# Substitutions in a minibinder against an anti-sigma factor antagonist

A helical cysteine sat among the hydrophobic and charged side chains of this site on the target, an anti-sigma factor antagonist from Streptomycetaceae. All structures and binding effects described here were predicted by computation, and none was measured in a laboratory.

Target sequence: MHEGVNGDRAAGNREGRPPFGCPLGDILPAPTPYARTYRVRQTTVVELSGEIDLGSAQDVHPHLDAAALWPLPLLVVFDLGPLEFIDCFGLALLVRARRRVLDRGGRTAMACAHPPTRKLLVMTGLDAVFLPAPTLDEALRA

Starting minibinder, 80 residues: MKITIEVEKEGDIVFFKVFVRGKTYVVAILLGENLKVSMYGFDDDDEFPAASMTVPNTGKESELLEYAYAILRNEGIIPN

Backbone model:
Amino acid sequence: MHEGVNGDRAAGNREGRPPFGCPLGDILPAPTPYARTYRVRQTTVVELSGEIDLGSAQDVHPHLDAAALWPLPLLVVFDLGPLEFIDCFGLALLVRARRRVLDRGGRTAMACAHPPTRKLLVMTGLDAVFLPAPTLDEALRA
Amino acid sequence: MKITIEVEKEGDIVFFKVFVRGKTYVVAILLGENLKVSMYGFDDDDEFPAASMTVPNTGKESELLEYAYAILRNEGIIPN
């Protein structure tokens, strides 16, 4: 009666500790201009933004690593919706991340509507590997 | 050694599809203030070499093929 469960939740938020509704949130890396990683139910989404190449790789690697290490069931979506550009080096980062996910018994999907990126996927044969969906919602249902 | 090269352009990207020693490699060059040259190769196991470099854009179209060869040579795919 002197302590409401609701009051404790409000105080806990001020202490900077997340509620138990997000138990793995502290192990996901902080967003960068090039990548952020978040959860949608049982799926981990790695969102790629800006120019993804050798120069941005150090900002992208931790996000791919964290997604690939998630506990089973392991479902990873590469969301290329907000990217401006990706080159062959950037695509290789995604291929390696996908391999790590598959080696752990997970699976991947991709969202990509960006026409130059879809052309690069076709030219490299990676469209058959990633099977990109036109939207994130469609990739999440794959 | 036999090297087959096909060239395709899409917008600001030039693609070189290169077949050498039974394998296919793609060199993509993004045209801009600098040239962003990247290379991806593939085989049956999804294990691919990848590399990139950024070089000045002088506006000479003949340099695009030279950079495609350069990145392939740097990766040991074709001889020097």
């Amino acid at each position: 009666m002197h302590e409401g469960v609701n009051g404790d939740r409000a105080a806990g938020n001020r202490e900077g500790r997340p509620p138990f509704g997000c138990p793995l949130g502290d192990i996901l890396p902080a967003p960068t201009p090039y990548a952020r990683t978040y959860r949608v139910r049982q799926t981990t989404v790695v969102e790629l933004s800006g120019e993804i190449d050798l120069g941005s790789a150090q900002d992208v690697h931790p996000h791919l690593d964290a997604a690939a290490l998630w506990p089973l069931p392991l479902l990873v979506v590469f969301d290329l919706g907000p990217l401006e550009f990706i080159d062959c080096f950037g695509l290789a980062l995604l291929v390696r991340a996908r391999r790590r996910v598959l080696d752990r018994g997970g699976r991947t999907a991709m969202a990509c509507a960006h026409p130059p990126t879809r052309k690069l996927l076709v030219m490299t044969g990676l469209d058959a590997v990633f099977l990109p969906a036109p939207t994130l919602d469609e990739a999440l249902r794959a | 050694m036999k090297i087959t090269i096909e060239v395709e352009k899409e917008g600001d990207i030039v693609f070189f599809k290169v077949f050498v020693r039974g394998k296919t490699y793609v060199v993509a060059i993004l045209l801009g203030e600098n040239l962003k040259v990247s290379m991806y190769g593939f085989d049956d196991d999804d294990e691919f070499p990848a590399a990139s470099m950024t070089v000045p854009n002088t506006g000479k179209e003949s340099e695009l093929l030279e950079y495609a060869y350069a990145i392939l040579r740097n990766e040991g795919i074709i001889p020097n």

Each trial made substitutions in the best binder so far, the incumbent, and was compared with it.

## Trial 1: glutamate in place of Tyr40

Glutamate in place of Tyr40 was predicted to destabilize the complex. From strand 4, the tyrosine had touched the target's Cys88, Ala92, Val95, Thr124 and Leu126. The variant could not be placed reliably, probably because this largely nonpolar patch offered a charge little compensation for shedding water.

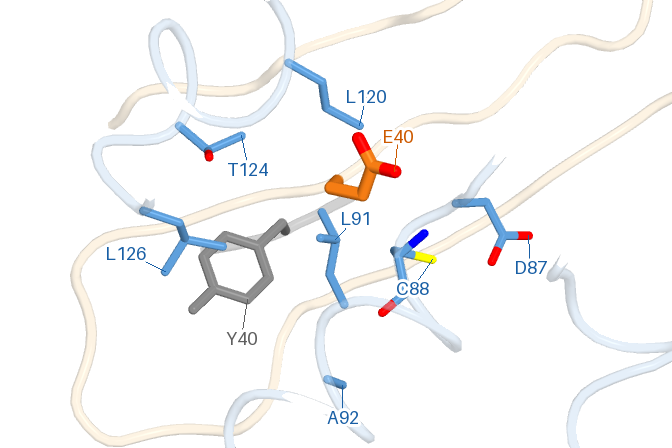
Glutamate (orange) in place of Tyr40 (gray), with target residues in blue, including Cys88, Ala92, Thr124 and Leu126. Only one of the repeated predictions is pictured each time, with dashes for its possible hydrogen bonds; some don't hold up in repeat predictions, and the text doesn't count them.

## Trial 2: arginine in place of Leu30

With arginine in place of Leu30, the binder held the target more firmly in the model and became the incumbent. This strand 3 position kept its contact with target Phe85 and added a salt bridge to Glu51, a likely source of the gain. The binder also shifted, bringing its Glu10 against target Pro115 and Pro116 while its Tyr40 lost some packing.

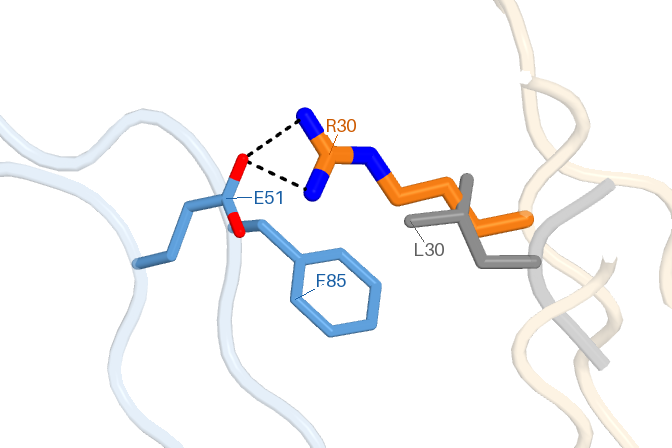
Arginine in place of Leu30, with target Glu51 and Phe85.

## Trial 3: arginine in place of Glu10

Were arginine adopted in place of Glu10, the target was expected to be held more weakly. The strand 1 glutamate had rested against target Pro115, Pro116 and Lys119, whereas arginine met only the lysine. Repulsion between these positive charges may explain why the binder moved and its Glu8 lost a salt bridge to that lysine.

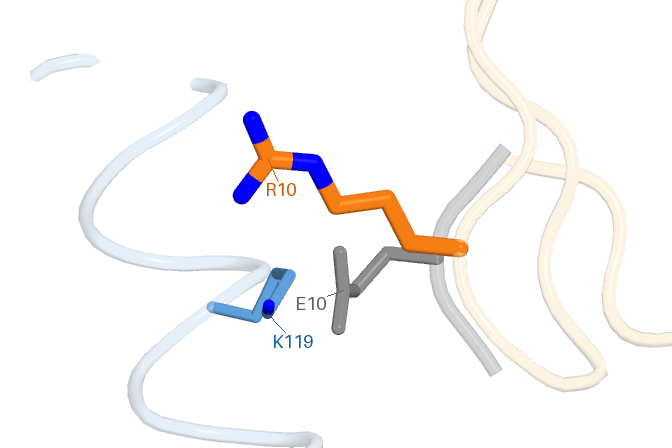
Arginine in place of Glu10 near target Lys119, with the old binder overlaid on the new pose.

## Trial 4: aspartate in place of Glu10

Aspartate in place of Glu10 left the computed stability of the complex about unchanged. The shorter acid still reached target Pro115, Pro116 and Lys119, suggesting that charge mattered more than length here. The incumbent kept its glutamate.

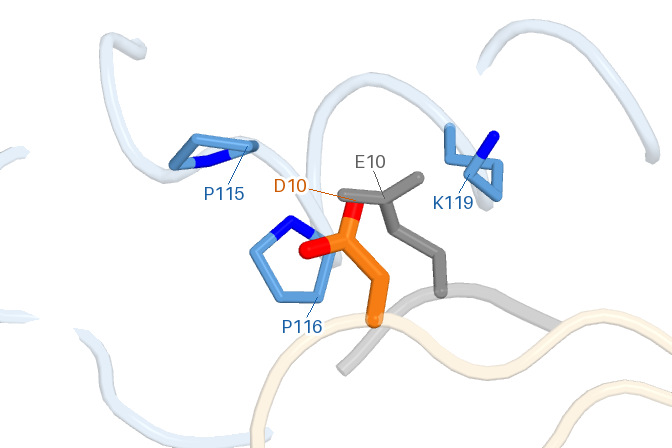
Aspartate in place of Glu10, with target Pro115, Pro116 and Lys119.

## Trial 5: isoleucine in place of Ala50

With isoleucine in place of Ala50, the binder was predicted to hold the target about as firmly. The larger strand 5 side chain touched target Phe89 as well as Cys88, but binder Asp46 lost its salt bridge to target Arg99. These effects may have cancelled, and alanine stayed.

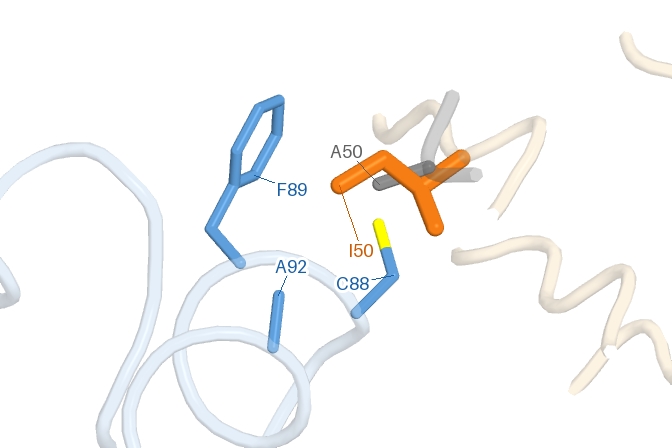
Isoleucine in place of Ala50, with target Cys88, Phe89 and Ala92.

## Trial 6: isoleucine in place of Pro49

Adopting isoleucine in place of Pro49 meant a far tighter predicted hold, and this variant became the incumbent. Neither residue made lasting contact with the target, so the effect was presumably indirect. Proline restricts the backbone and lacks an amide hydrogen, and its removal may have let strand 5 settle differently. As the binder repositioned, its Tyr40 regained target Ala92 and Val95, and its Glu8 reached target Met123.

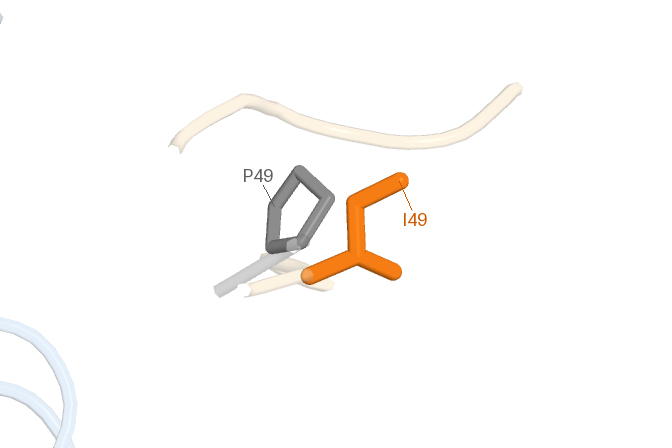
Isoleucine in place of Pro49, with no target residue near enough to draw.

## Trial 7: proline in place of Glu8

Proline in place of Glu8 destabilized the modelled complex. It still touched target Lys119 but lost the glutamate's salt bridge to that residue and its contact with target Met123. Proline may also have disturbed the backbone of strand 1.

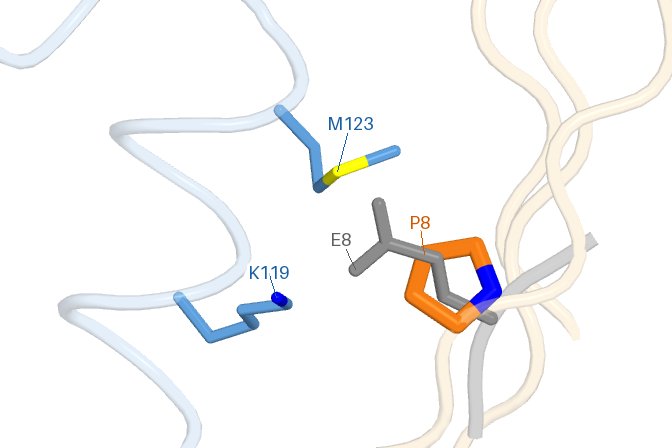
Proline in place of Glu8, with target Lys119 and Met123.

## Trial 8: valine in place of Ile13

With valine in place of Ile13, the binder was computed to hold the target less firmly. The strand 2 isoleucine had leaned on target Phe85, while valine, one carbon smaller, only grazed Pro116. Binder Ser38 also lost its hydrogen bond to the backbone of target Cys88, so part of the cost may have arisen elsewhere.

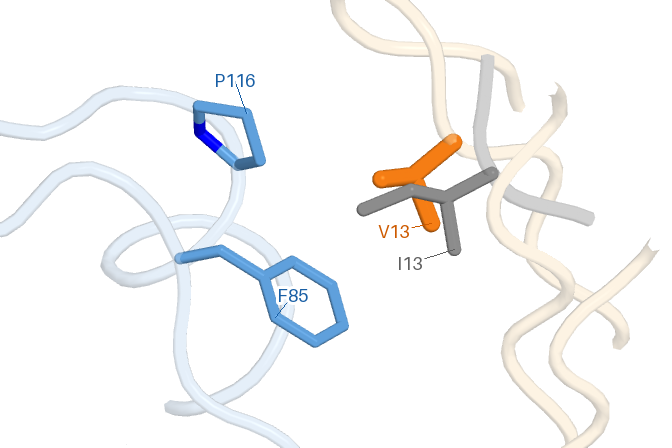
Valine in place of Ile13, with target Phe85 and Pro116.

## Trial 9: glutamate in place of Phe15

Were glutamate adopted in place of Phe15, a far weaker hold was expected. The ring had extended from strand 2 onto target Lys119, Leu120 and Met123, and the variant had no dependable binding arrangement. Even beside a lysine, an acid apparently could not replace that hydrophobic packing.

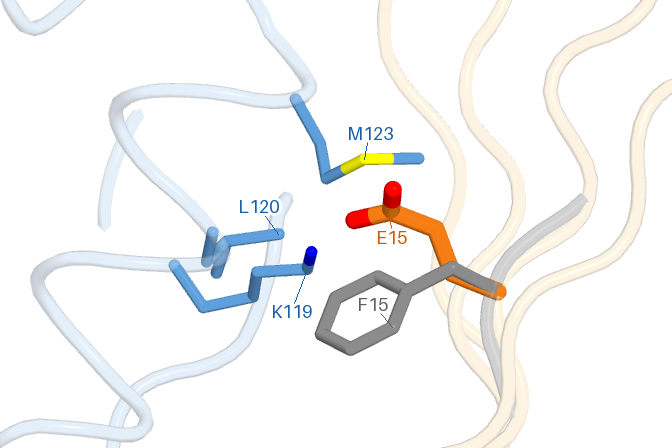
Glutamate in place of Phe15, overlaid on the earlier pose, with target Lys119, Leu120 and Met123.

## Trial 10: phenylalanine in place of Met39

Phenylalanine in place of Met39 lowered the predicted stability of the complex. Both residues merely brushed target Cys88 from strand 4, so their own contacts did not explain the result. Among other rearrangements, binder Lys36 traded its salt bridge with target Glu51 for one with Asp87.

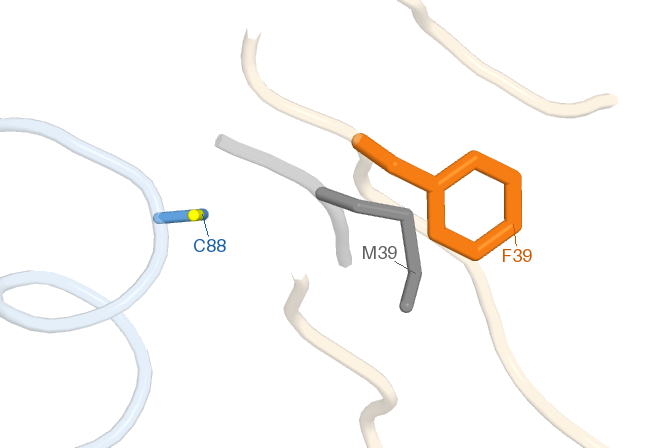
Phenylalanine in place of Met39, with target Cys88.

## Trial 11: tyrosine in place of Phe15

With tyrosine in place of Phe15, the modelled binder held the target far less firmly. The ring kept target Met123 but lost Lys119 and Leu120. Tyrosine adds only a hydroxyl, so this result, together with the glutamate trial, suggested a snug site intolerant of polar groups.

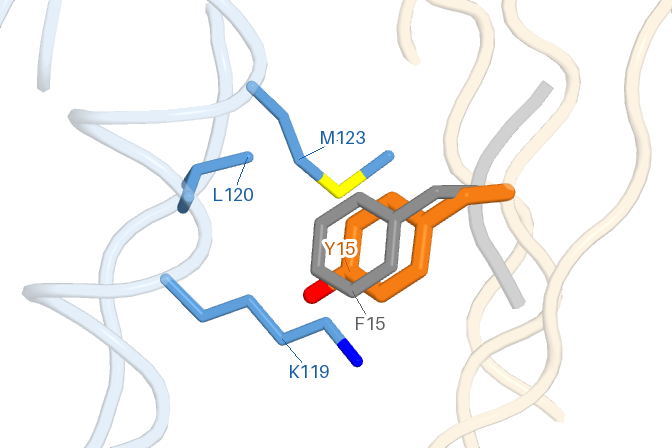
Tyrosine in place of Phe15, with target Lys119, Leu120 and Met123.

## Trial 12: lysine in place of Glu8, glutamate in place of Tyr40

Were lysine adopted in place of Glu8 along with glutamate in place of Tyr40, the target was predicted to be held far more weakly. No reliable complex emerged. The first substitution put a positive charge where an acid had paired with target Lys119, and the second removed a ring from a nonpolar patch. Their shares of the loss could not be separated.

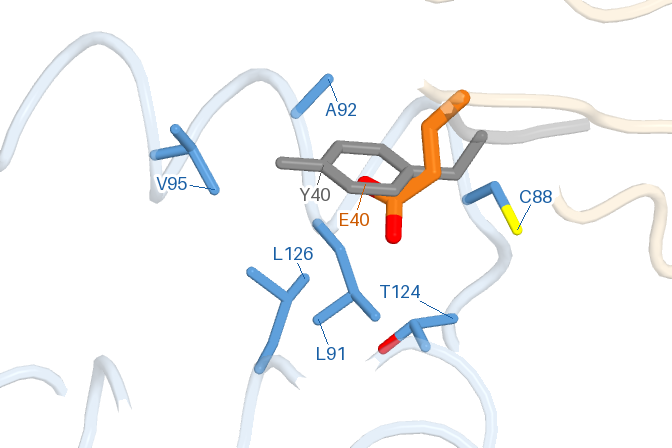
Glutamate in place of Tyr40, with target residues including Cys88, Ala92, Val95 and Leu126.

## Trial 13: tyrosine in place of Arg30

Tyrosine in place of Arg30 greatly destabilized the computed complex. It lay against target Phe85 and Asp87 and formed a hydrogen bond to the backbone of Ile86. These contacts apparently could not make up for the lost salt bridge to target Glu51, and binder Ile13 also slipped off target Phe85.

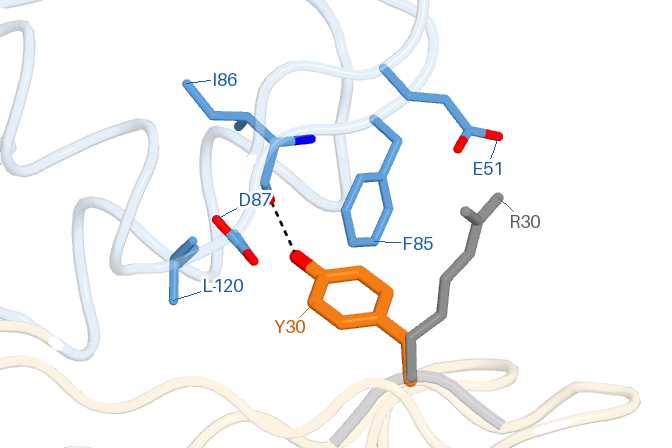
Tyrosine in place of Arg30, with target residues including Glu51, Phe85, Ile86 and Asp87.

## Trial 14: arginine in place of Phe15, asparagine in place of Ser38

With arginine in place of Phe15 and asparagine in place of Ser38, the binder's predicted hold was far less firm. Its position on the target became uncertain. Arginine brought charge to the ring's site beside target Lys119, while asparagine may have been too large where the strand 4 serine had met target Asp87 and Cys88. Neither substitution was tested alone.

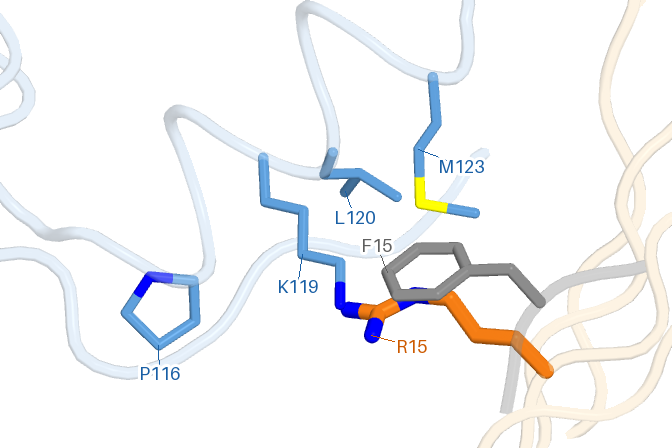
Arginine in place of Phe15, with target Pro116, Lys119, Leu120 and Met123.

## Trial 15: glutamine in place of Glu8

Were glutamine adopted in place of Glu8, the target was expected to be held about equally tightly. The amide stayed against target Lys119 and Met123, replacing the salt bridge to the lysine with a hydrogen bond. A neutral polar partner therefore seemed sufficient, though the incumbent retained glutamate.

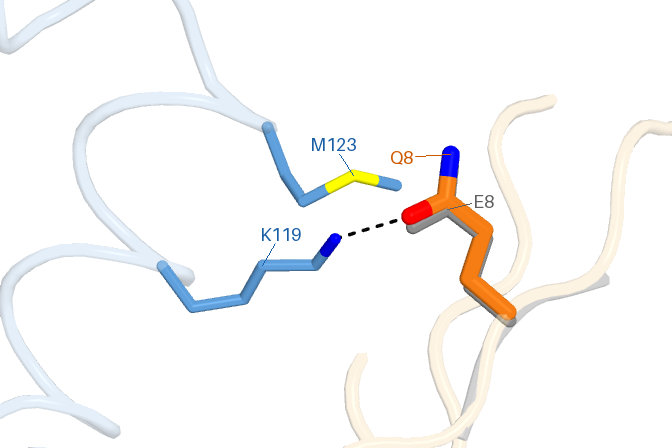
Glutamine in place of Glu8, with target Lys119 and Met123.

## Trial 16: alanine in place of Arg30

Alanine in place of Arg30 was predicted to destabilize the complex severely. Like leucine and tyrosine before it, alanine touched target Phe85 but could form no salt bridge with Glu51. All three fared worse than arginine, pointing to the charge pair as the important feature.

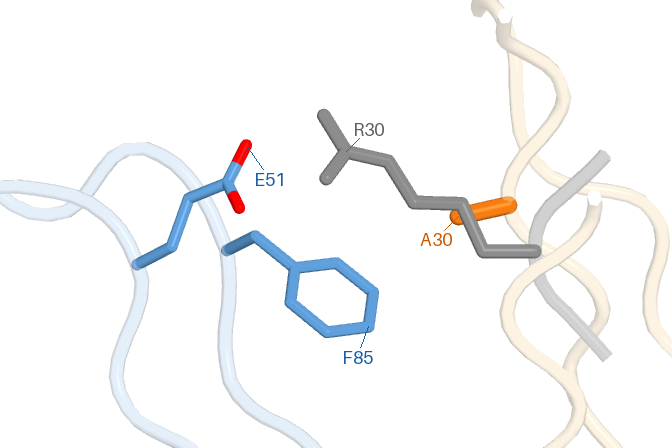
Alanine in place of Arg30, with target Glu51 and Phe85.

## Trial 17: phenylalanine in place of Tyr40

With phenylalanine in place of Tyr40, the binder held the target more firmly in the prediction and became the incumbent. The ring kept the same neighbours, and this largely nonpolar patch, where glutamate had fared poorly, plausibly preferred it without a hydroxyl. Binder Phe42 also reached target Leu126, and binder Asp46 gained a backbone hydrogen bond with target Arg99.

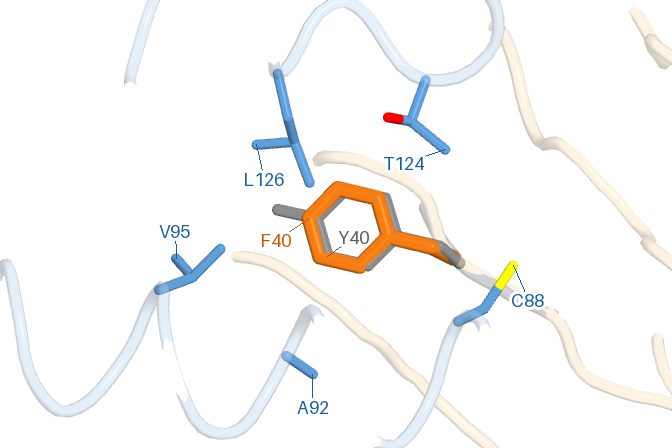
Phenylalanine in place of Tyr40, with target Cys88, Ala92, Val95, Thr124 and Leu126.

## Trial 18: valine in place of Ile13, proline in place of Phe48

Adopting valine in place of Ile13 and proline in place of Phe48 gave a tighter computed hold, and both were carried forward. On strand 5, phenylalanine had touched target Ala92, Val95, Arg96 and Arg99. Proline kept Val95 and Arg96 and added a backbone hydrogen bond with the latter, while valine only skimmed target Phe85 and Pro116. Valine alone had done worse on an earlier incumbent, which hinted that proline drove the gain, but proline was never tried separately.

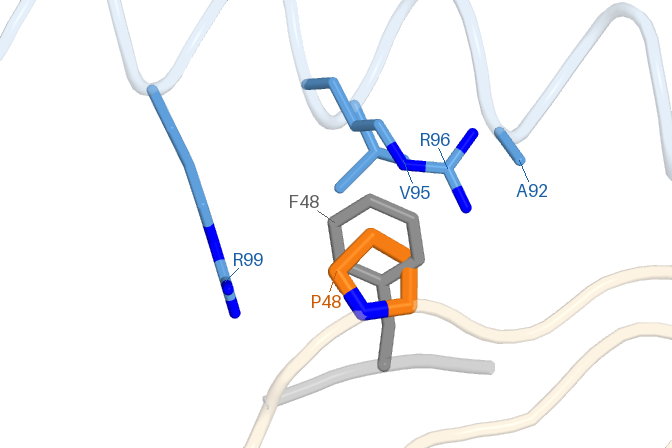
Proline in place of Phe48, with target Ala92, Val95, Arg96 and Arg99.

## The design with Val13, Arg30, Phe40, Pro48 and Ile49

The last incumbent ranked best overall, with far better predicted binding than the starting design.

Final sequence: MKITIEVEKEGDVVFFKVFVRGKTYVVAIRLGENLKVSMFGFDDDDEPIAASMTVPNTGKESELLEYAYAILRNEGIIPN

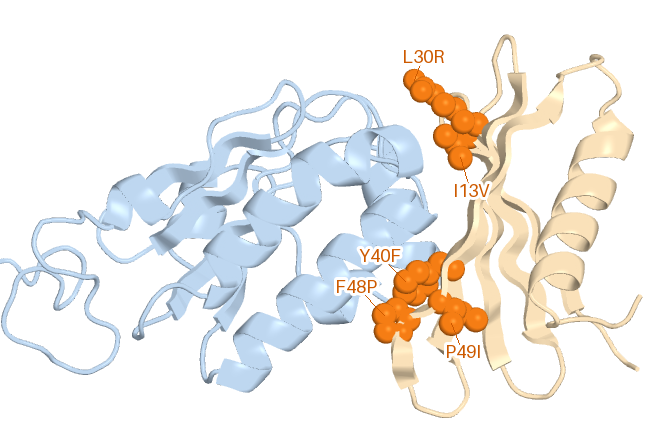
The whole final complex, with the target in pale blue, the binder in pale orange and side chains that differ from the start as orange spheres.

## What this target wanted from a binder

The predictions favored two nonpolar rings on the binder: Phe15 against target Lys119, Leu120 and Met123, and Phe40 against target Cys88, Ala92, Val95, Thr124 and Leu126. They also favored arginine at binder position 30, able both to lie on target Phe85 and to pair with Glu51. Near target Lys119, binder position 8 accepted glutamate or glutamine, and position 10 either acid.

In the final model, binder Lys36 paired with target Glu51 and Asp53, binder Glu47 paired with target Arg99, and binder Ser38 hydrogen-bonded to the backbone of target Cys88, though none was varied alone. On strand 5, isoleucine was strongly favored over proline at position 49 despite making no lasting contact, while proline at 48 was favored in combination with valine at 13.

The predictions argued against glutamate or even an added hydroxyl at either ring position, loss of the positive charge at 30, arginine at 10, proline at 8, phenylalanine at 39, and valine at 13 on its own.